User: The site on this target, a GIY-YIG domain-containing protein, features a glutamate at the end of a helix, just before a glycine-valine loop. The binder is an antibody Fv, numbered sequentially along each chain.

Target: MTINNQKSLNNELCKIKNKPPTWSLYIVQTRFGHWYTGITVDVARRIATHQAGKGAKNLKGKGPLMLIHQQQVGTKSDASKLEYAIKKLPRAKKEAYVAAFKEGVNTAEFVKS

Starting binder: VH: QVQLVQSGAELKKPGSSVKVSCKASGYTFTDDYINWVKQAPGQGLEWIGRINTKSGKTHYNQDFKDKATLTVDKSTNTAYMELSSLRSEDTAVYYCARRGNQSLDDWGQGTLVTVSS VL: DIQMTQSPSTLSASVGDRVTITCKASENTGQPLSWYQQKPGKAPKLLIYGTFFLQTGVPSRFSGSGSGTDFTLTISSLQPDDFATYYCGQLHNYSFTFGQGTKVEVK

This is the structural model for those sequences.
Amino acid sequence: MTINNQKSLNNELCKIKNKPPTWSLYIVQTRFGHWYTGITVDVARRIATHQAGKGAKNLKGKGPLMLIHQQQVGTKSDASKLEYAIKKLPRAKKEAYVAAFKEGVNTAEFVKS
Amino acid sequence: QVQLVQSGAELKKPGSSVKVSCKASGYTFTDDYINWVKQAPGQGLEWIGRINTKSGKTHYNQDFKDKATLTVDKSTNTAYMELSSLRSEDTAVYYCARRGNQSLDDWGQGTLVTVSS
Amino acid sequence: DIQMTQSPSTLSASVGDRVTITCKASENTGQPLSWYQQKPGKAPKLLIYGTFFLQTGVPSRFSGSGSGTDFTLTISSLQPDDFATYYCGQLHNYSFTFGQGTKVEVK
Repeated sequence: MTINNQKSLNNELCKIKNKPPTWSLYIVQTRFGHWYTGITVDVARRIATHQAGKGAKNLKGKGPLMLIHQQQVGTKSDASKLEYAIKKLPRAKKEAYVAAFKEGVNTAEFVKS
Repeated sequence: QVQLVQSGAELKKPGSSVKVSCKASGYTFTDDYINWVKQAPGQGLEWIGRINTKSGKTHYNQDFKDKATLTVDKSTNTAYMELSSLRSEDTAVYYCARRGNQSLDDWGQGTLVTVSS
Repeated sequence: DIQMTQSPSTLSASVGDRVTITCKASENTGQPLSWYQQKPGKAPKLLIYGTFFLQTGVPSRFSGSGSGTDFTLTISSLQPDDFATYYCGQLHNYSFTFGQGTKVEVK
């Protein structure tokens, strides 16, 4: 997977162009099969931080981590709202959300409260 | 480094069929979809369909659902596209491409299929 | 399925020019857009993904913008290597759709 190099360079290019960063939502799977949902401006860098044990407390010691999903969202506010909605979904519905997103299907209905 | 290597050019007669291969390397083959794209001489890009390399499930552009059949062989990391009942308008370069998320990130070199009597 | 309409179909430009290519979707899908560059006899190459982000190895003179139905590819200062045909593309409801292409040629 070449995500680390691509995403780091993209974040730097956005800053050079005086463009506000685009926030992304991501999901990783721990070695135990648990899914963790987060947001960041640089998915590759954030995952590297988690792999090194310097990220979220509940991911410490649970590597190797597998990237299950990522999507560009937009503003931090929009990404935070989506993160909250996805975290509430049971695992089966998170899986359905990810599958729908990968096919370009509208995912709004999956995350309605 | 991701590579998609396609089979060589084909010269075919009308009414026959052709099977183009696309061998993938440099990534986990079952993680991403393989898409196929047609480009007729002097024309733009036209999406044919995609195959989920893990499940084998396909989705086709409606214009190609009776023309193209997509398959995979996971043991050789190879995707295939078969074109049936070839006609002159099927003359084109055909590309395979890897879709990891929502873009066609890596492309094969293309396979020219020429249909002439 | 959606239709993607690019403008212009052909664009004549000189080295150093600012080039702008637009892509209009027939409906707002809420999906990101990608841009591709193709030179004669070569496979297309991904330039921009996620509407804004440069693919690895793409020069910083390229940028993408837009949302909804209206998207733009910009080349801030055209270089000799940039004479090519450009395509937009979008995934929506299992189907991928390309724009018809924009040829950027020497003035």

How is that glutamate held?

Expert: Target E103 forms salt bridges with heavy-chain R50 and R99 and hydrogen-bonds to heavy-chain Y33, while light-chain L91 and Y94 lie against it. Every structure and outcome here is a computed view of the interface, not a laboratory measurement.

User: One mutant combines heavy-chain Y33L with light-chain Y49D+L91G. Besides their E103 contacts, Y33 touches target K102 and L91 target G104; Y49 hydrogen-bonds to target K7. Is predicted binding stronger or weaker?

Expert: Weaker, so the starting design remains the current lead. No reliable pose emerges. Shrinking two side chains around E103 may remove its support, but the mutations cannot be judged separately.

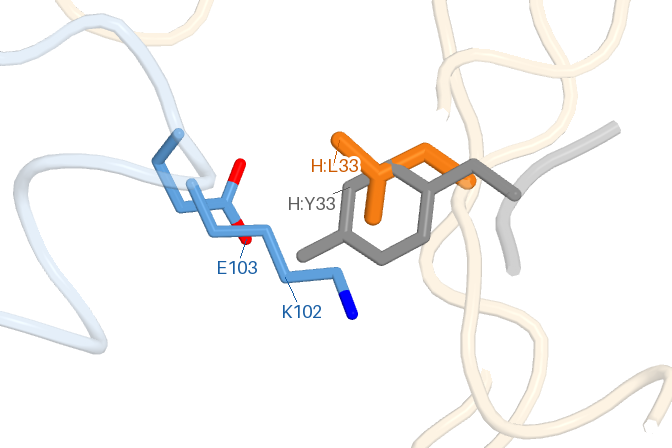
Heavy-chain Y33L near target K102 and E103, with the old side chain gray, the new one orange and target residues blue. These views use one predicted model apiece and draw its polar contacts as dashes; the description keeps to bonds found in a majority of the models.

User: Light-chain Q55 and T56 only graze target Q6. Is Q55T+T56G expected to increase affinity?

Expert: No change is expected, and the current lead stays. Neither replacement keeps a steady contact, suggesting that these positions contribute little.

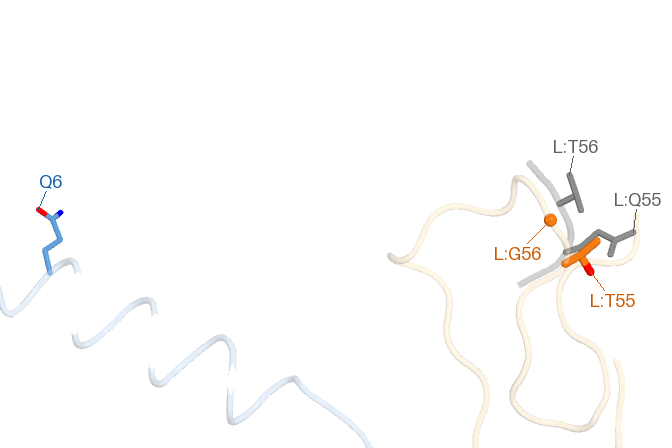
Light-chain Q55T+T56G near target Q6.

User: Light-chain Y49R+L91H replaces the tyrosine on target K7 and the leucine against E103 and G104. Is this a stronger or weaker predicted binder than the current lead?

Expert: A weaker one. The pose moves, R49 finds no lasting partner, H91 only brushes target K102, and heavy-chain R99 loses its salt bridge to E103. Arginine may be repelled by K7, and a polar ring may fit the leucine's space poorly.

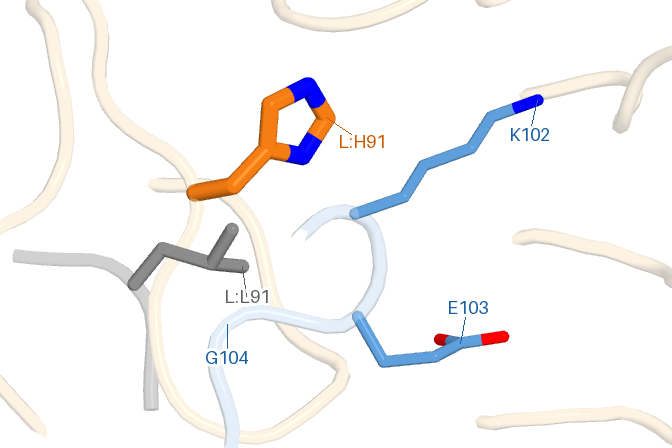
Light-chain L91H with target K102, E103 and G104.

User: Light-chain Y94 rests against target E103 and V105, with a backbone-to-backbone hydrogen bond to E103. Does light-chain Y49D+Y94P, which also replaces the K7 partner, improve predicted binding?

Expert: No, it makes it far worse, with no trustworthy pose. Proline lacks an amide hydrogen and constrains the backbone, so it could disrupt that pairing, though Y49D may share the blame.

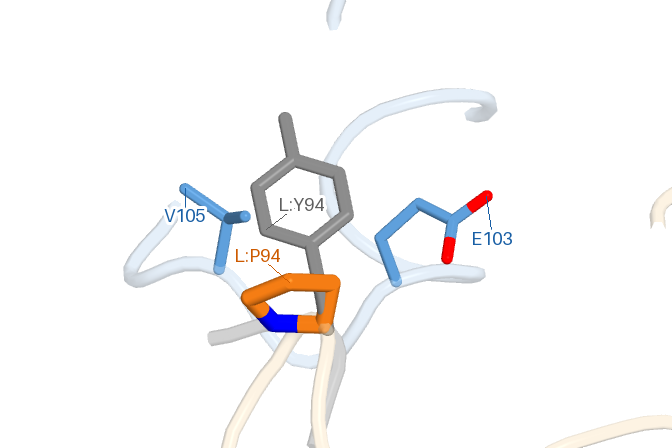
Light-chain Y94P, overlaid on the earlier design's pose, with target E103 and V105.

User: Light-chain F52 skims target K19 and T22, and light-chain Q55 skims Q6. Is predicted binding stronger or weaker with F52L+Q55L?

Expert: Neither; about equal, so the mutations are not kept. The pose shifts and neither leucine settles on the target. The original glancing contacts are probably dispensable.

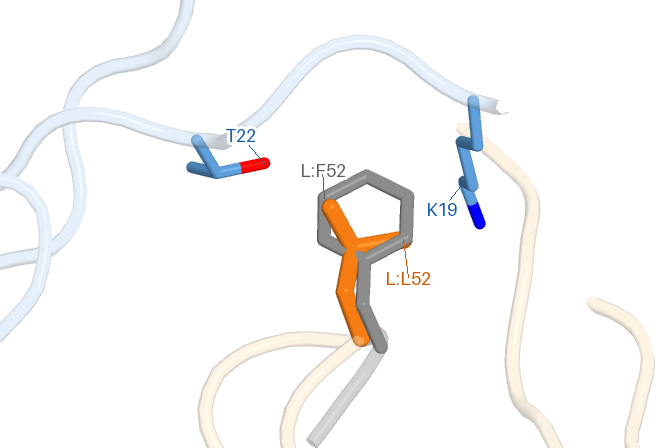
Light-chain F52L near target K19 and T22.

User: Heavy-chain D31 has a backbone hydrogen bond to target K102, while light-chain N93 and Y94 pair with the backbone of G104 and E103. Is heavy-chain D31F with light-chain N93H+Y94N expected to raise affinity?

Expert: No, a large decrease is expected, and the binder cannot be placed with confidence. Backbone bonds can survive substitution in principle, so altered loop shape or lost tyrosine packing may be responsible.

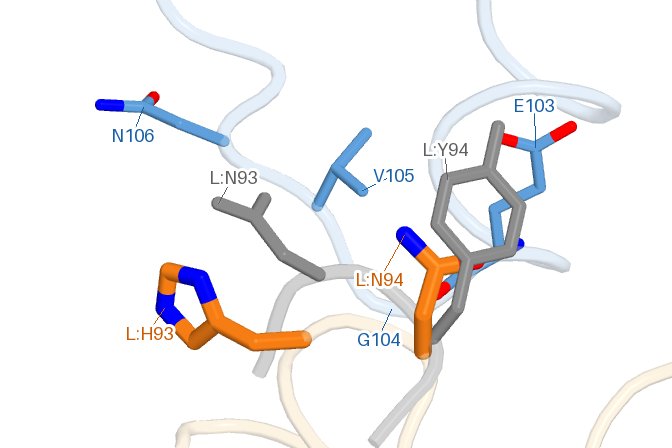
Light-chain N93H+Y94N with target E103, G104, V105 and N106.

User: Light-chain G50 makes marginal contact with target Q72, and F52 with K19 and T22. Does G50R+F52D make a stronger or weaker predicted binder?

Expert: A stronger one, which becomes the current lead. In a shifted pose, R50 hydrogen-bonds to target Q70, and D52 forms a salt bridge with K7 and backbone hydrogen bonds with S8. Light-chain F53 now rests on K7 and L54 on S8, although heavy-chain Q102 loses its hydrogen bond to target F101. Polar partners for these polar target residues plausibly explain the gain.

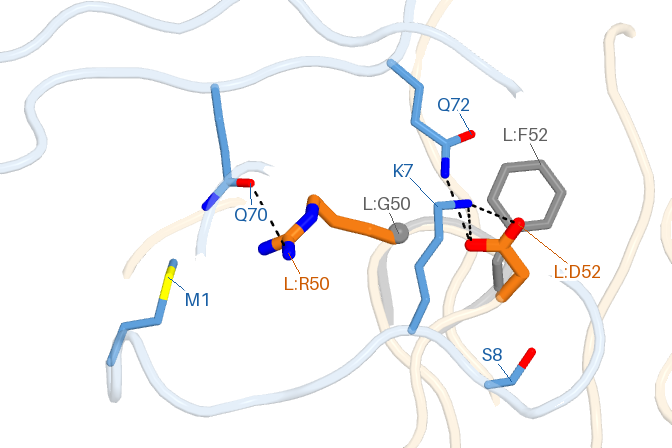
Light-chain G50R+F52D, with the old binder overlaid on the new pose, near target K7, S8, Q70 and Q72.

User: Does light-chain F53Y+Y94K improve predicted binding? F53 lies on target K7, and Y94 against E103 and V105.

Expert: No, it makes it worse. The binder repositions, Y53 moves to target Q72, and light-chain D52 loses K7 and S8. K94 keeps the backbone bond and packing with E103 but gives up V105. Heavy-chain Q102 regains its hydrogen bond, apparently too little to compensate.

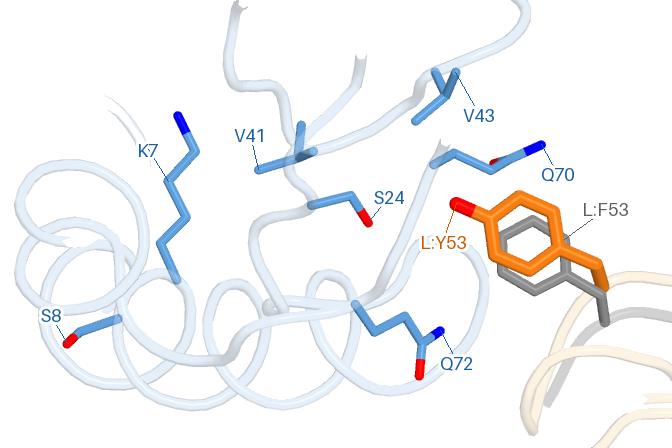
Light-chain F53Y with target K7, S8, Q70 and Q72.

User: Light-chain Q31 sits against target G104, and F53 against K7. Stronger or weaker predicted binding for Q31I+F53N?

Expert: Weaker. I31 still meets G104, but N53 has no stable contact. As the pose changes, light-chain D52 and L54 let go of target S8, while the heavy-chain Q102 hydrogen bond returns. Contacts lost without enough replacement may account for the drop.

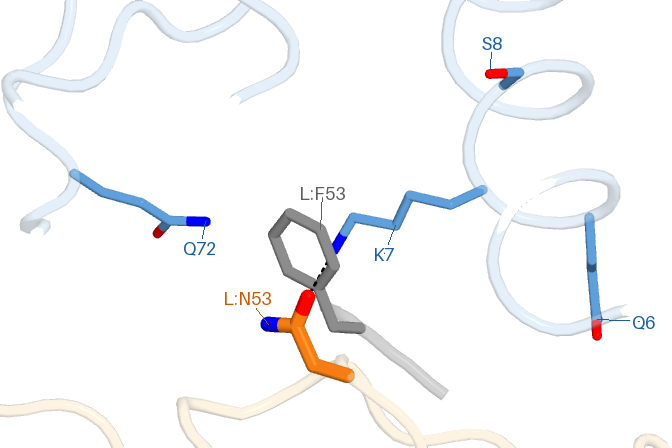
Light-chain F53N with target Q6, K7, S8 and Q72.

User: Heavy-chain R50 salt-bridges target E103, and light-chain Y94 covers E103 and V105. Is heavy-chain R50K with light-chain Y94D expected to increase affinity?

Expert: No change is expected, so the current lead stands. K50 loses the bridge, D94 puts negative charge near E103, and heavy-chain R99 loses its bond to the K102 backbone. Gains elsewhere may offset this: light-chain N28 reaches target A108, light-chain T29 pairs with the T107 backbone, and heavy-chain Q102 hydrogen-bonds to F101.

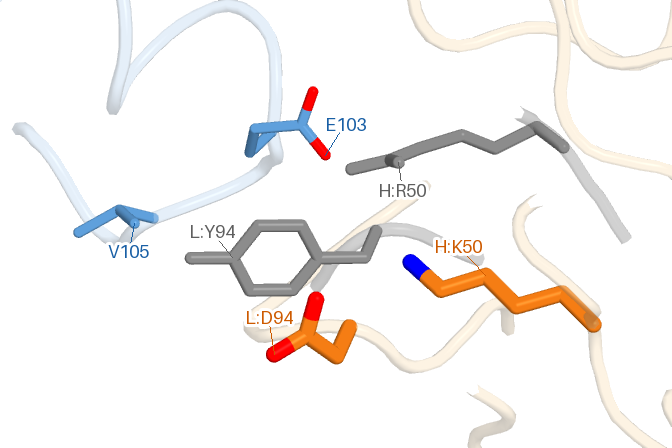
Heavy-chain R50K and light-chain Y94D with target E103 and V105.

User: Consider heavy-chain Y33F with light-chain F53K+L91I. Y33 touches target K102 and hydrogen-bonds to E103, F53 lies on K7, and L91 meets E103 and G104. A stronger or weaker predicted binder?

Expert: A stronger one, and all three mutations enter the current lead. F33 still lies against E103 without the hydrogen bond, I91 keeps the leucine's partners, and K53 grazes target Q72. The pose shifts, restoring the heavy-chain Q102 bond to F101 and ending the light-chain D52 bonds to K7 and S8. A better nonpolar fit around E103 is possible, but the contacts do not clearly explain the gain.

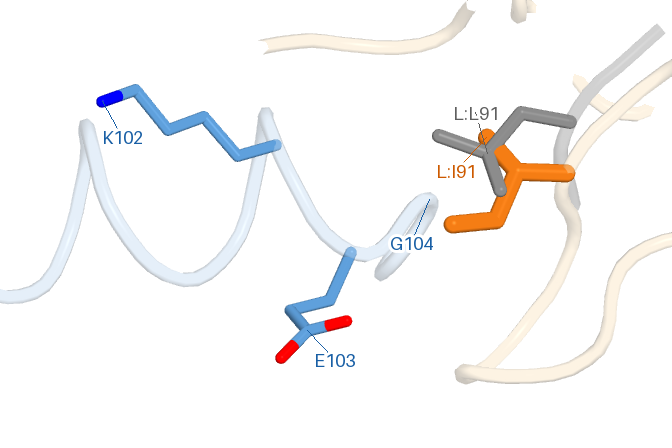
Light-chain L91I with target K102, E103 and G104.

User: Light-chain N93 and Y94 pair with the backbone of target G104 and E103, and the tyrosine also covers V105. Does N93H+Y94G improve predicted binding?

Expert: No, it makes it worse. Both backbone bonds survive, H93 and light-chain Q31 contact V105, Q31 also reaches F101, and light-chain N28 bonds to target N106. However, the packing at position 94 disappears, as does the heavy-chain Q102 hydrogen bond. Glycine may also leave the loop too flexible.

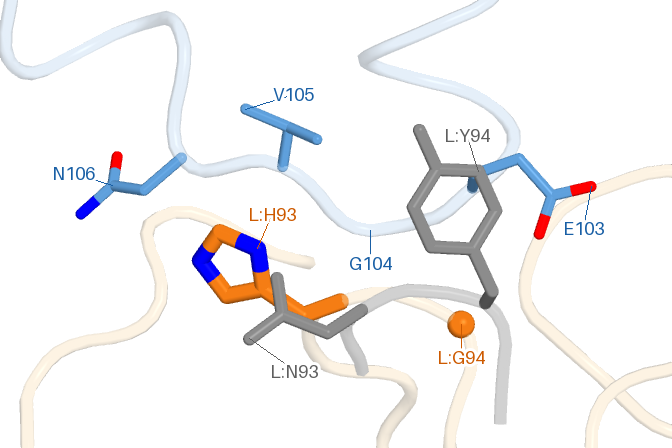
Light-chain N93H+Y94G with target E103, G104, V105 and N106.

User: Heavy-chain S55 has no consistent target contact, and heavy-chain G100 just brushes target K102. Is predicted binding stronger or weaker with S55D+G100D?

Expert: Stronger, making this the current lead. Neither aspartate holds a steady contact, though light-chain Q31 gains one with target F101. Long-range attraction to the lysine-rich target or a change in loop shape could contribute, but the cause is unclear.

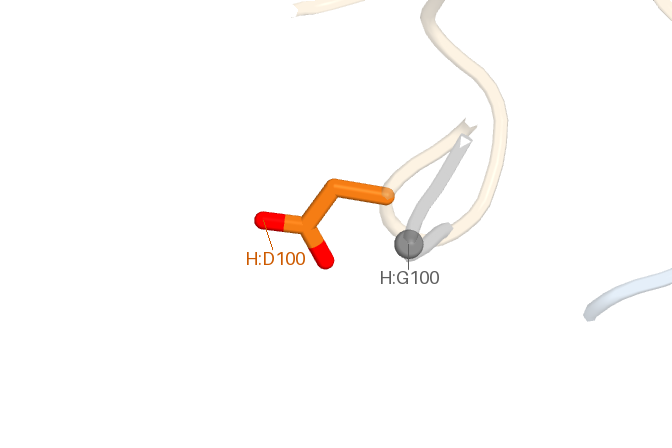
Heavy-chain G100D, with the old binder overlaid on the new pose and no target residue close enough to draw.

User: Heavy-chain Q102 leans on target F101, and light-chain Q31 on F101 and G104. Is heavy-chain Q102L with light-chain Q31Y expected to increase affinity?

Expert: No, a decrease is expected. L102 touches F101 and K102, while Y31 keeps the old contacts and adds V105, including a hydrogen bond to its backbone. These richer contacts do not explain the decline.

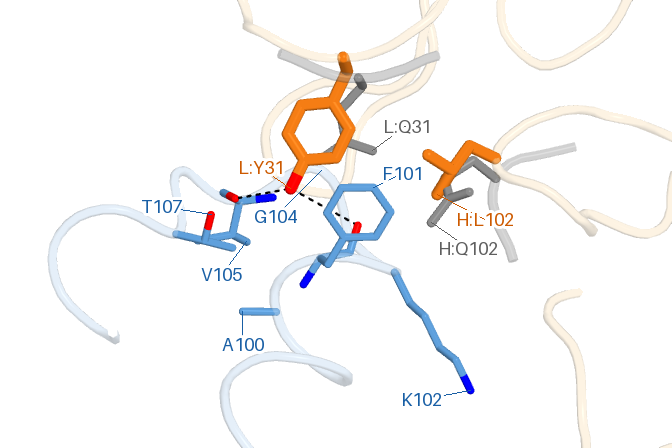
Heavy-chain Q102L and light-chain Q31Y with target F101, K102, G104 and V105.

User: Take heavy-chain N101W with light-chain I91Y+H92N. N101 skims target K102, I91 lies against E103 and G104, and H92 lightly touches that same pair. A stronger or weaker predicted binder?

Expert: A far weaker one, with no dependable pose. The large new rings may crowd the site, although no mutation is tested alone.

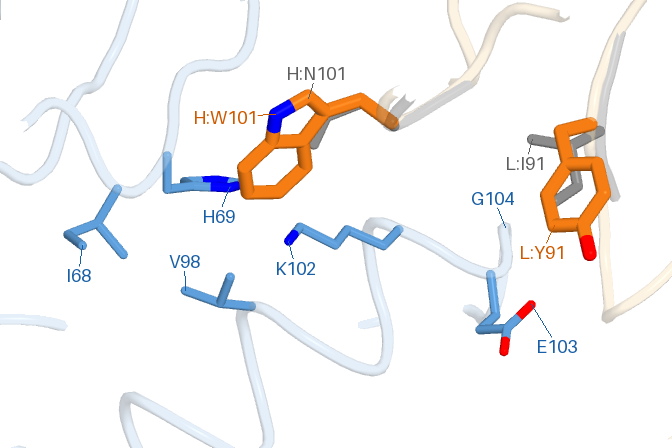
Heavy-chain N101W and light-chain I91Y, overlaid on the earlier design's pose, with target K102, E103 and G104.

User: Which design is best overall?

Expert: The one carrying heavy-chain Y33F+S55D+G100D and light-chain G50R+F52D+F53K+L91I. It is predicted to bind far better than the start, with moderate confidence in its interface.

Final binder: VH: QVQLVQSGAELKKPGSSVKVSCKASGYTFTDDFINWVKQAPGQGLEWIGRINTKDGKTHYNQDFKDKATLTVDKSTNTAYMELSSLRSEDTAVYYCARRDNQSLDDWGQGTLVTVSS VL: DIQMTQSPSTLSASVGDRVTITCKASENTGQPLSWYQQKPGKAPKLLIYRTDKLQTGVPSRFSGSGSGTDFTLTISSLQPDDFATYYCGQIHNYSFTFGQGTKVEVK

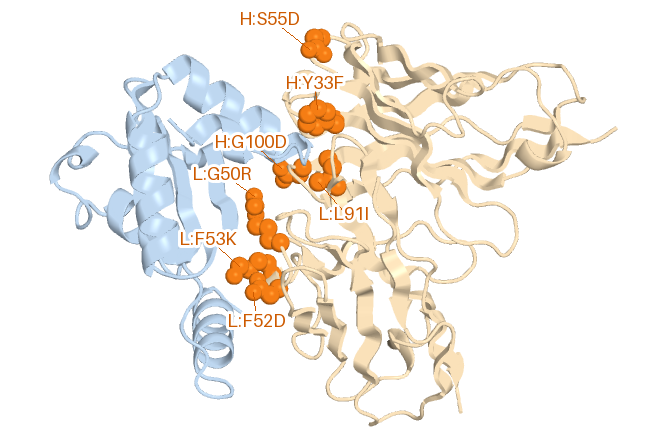
The whole final complex, with the target pale blue, the binder pale orange and side chains that differ from the start as orange spheres.

User: What does this target want from a binder?

Expert: The predictions favor a grip on target F101 through V105, centered on E103. Heavy-chain R50 and R99 supply positive charge, flanked by an aromatic ring at heavy-chain 33 and a branched aliphatic side chain at light-chain 91. Light-chain N93 and Y94 pair with the target backbone, and the tyrosine covers V105. Glutamines at heavy-chain 102 and light-chain 31 meet F101, while light-chain R50 reaches Q70. Aspartates at heavy-chain 55 and 100 are favored together, for uncertain reasons.

The predictions discourage glycine or rings at light-chain 91, replacing those glutamines, and most substitutions tried at light-chain 94, although the mutant containing Y94D holds level. Since mutations always come in groups, each single-position preference remains an inference.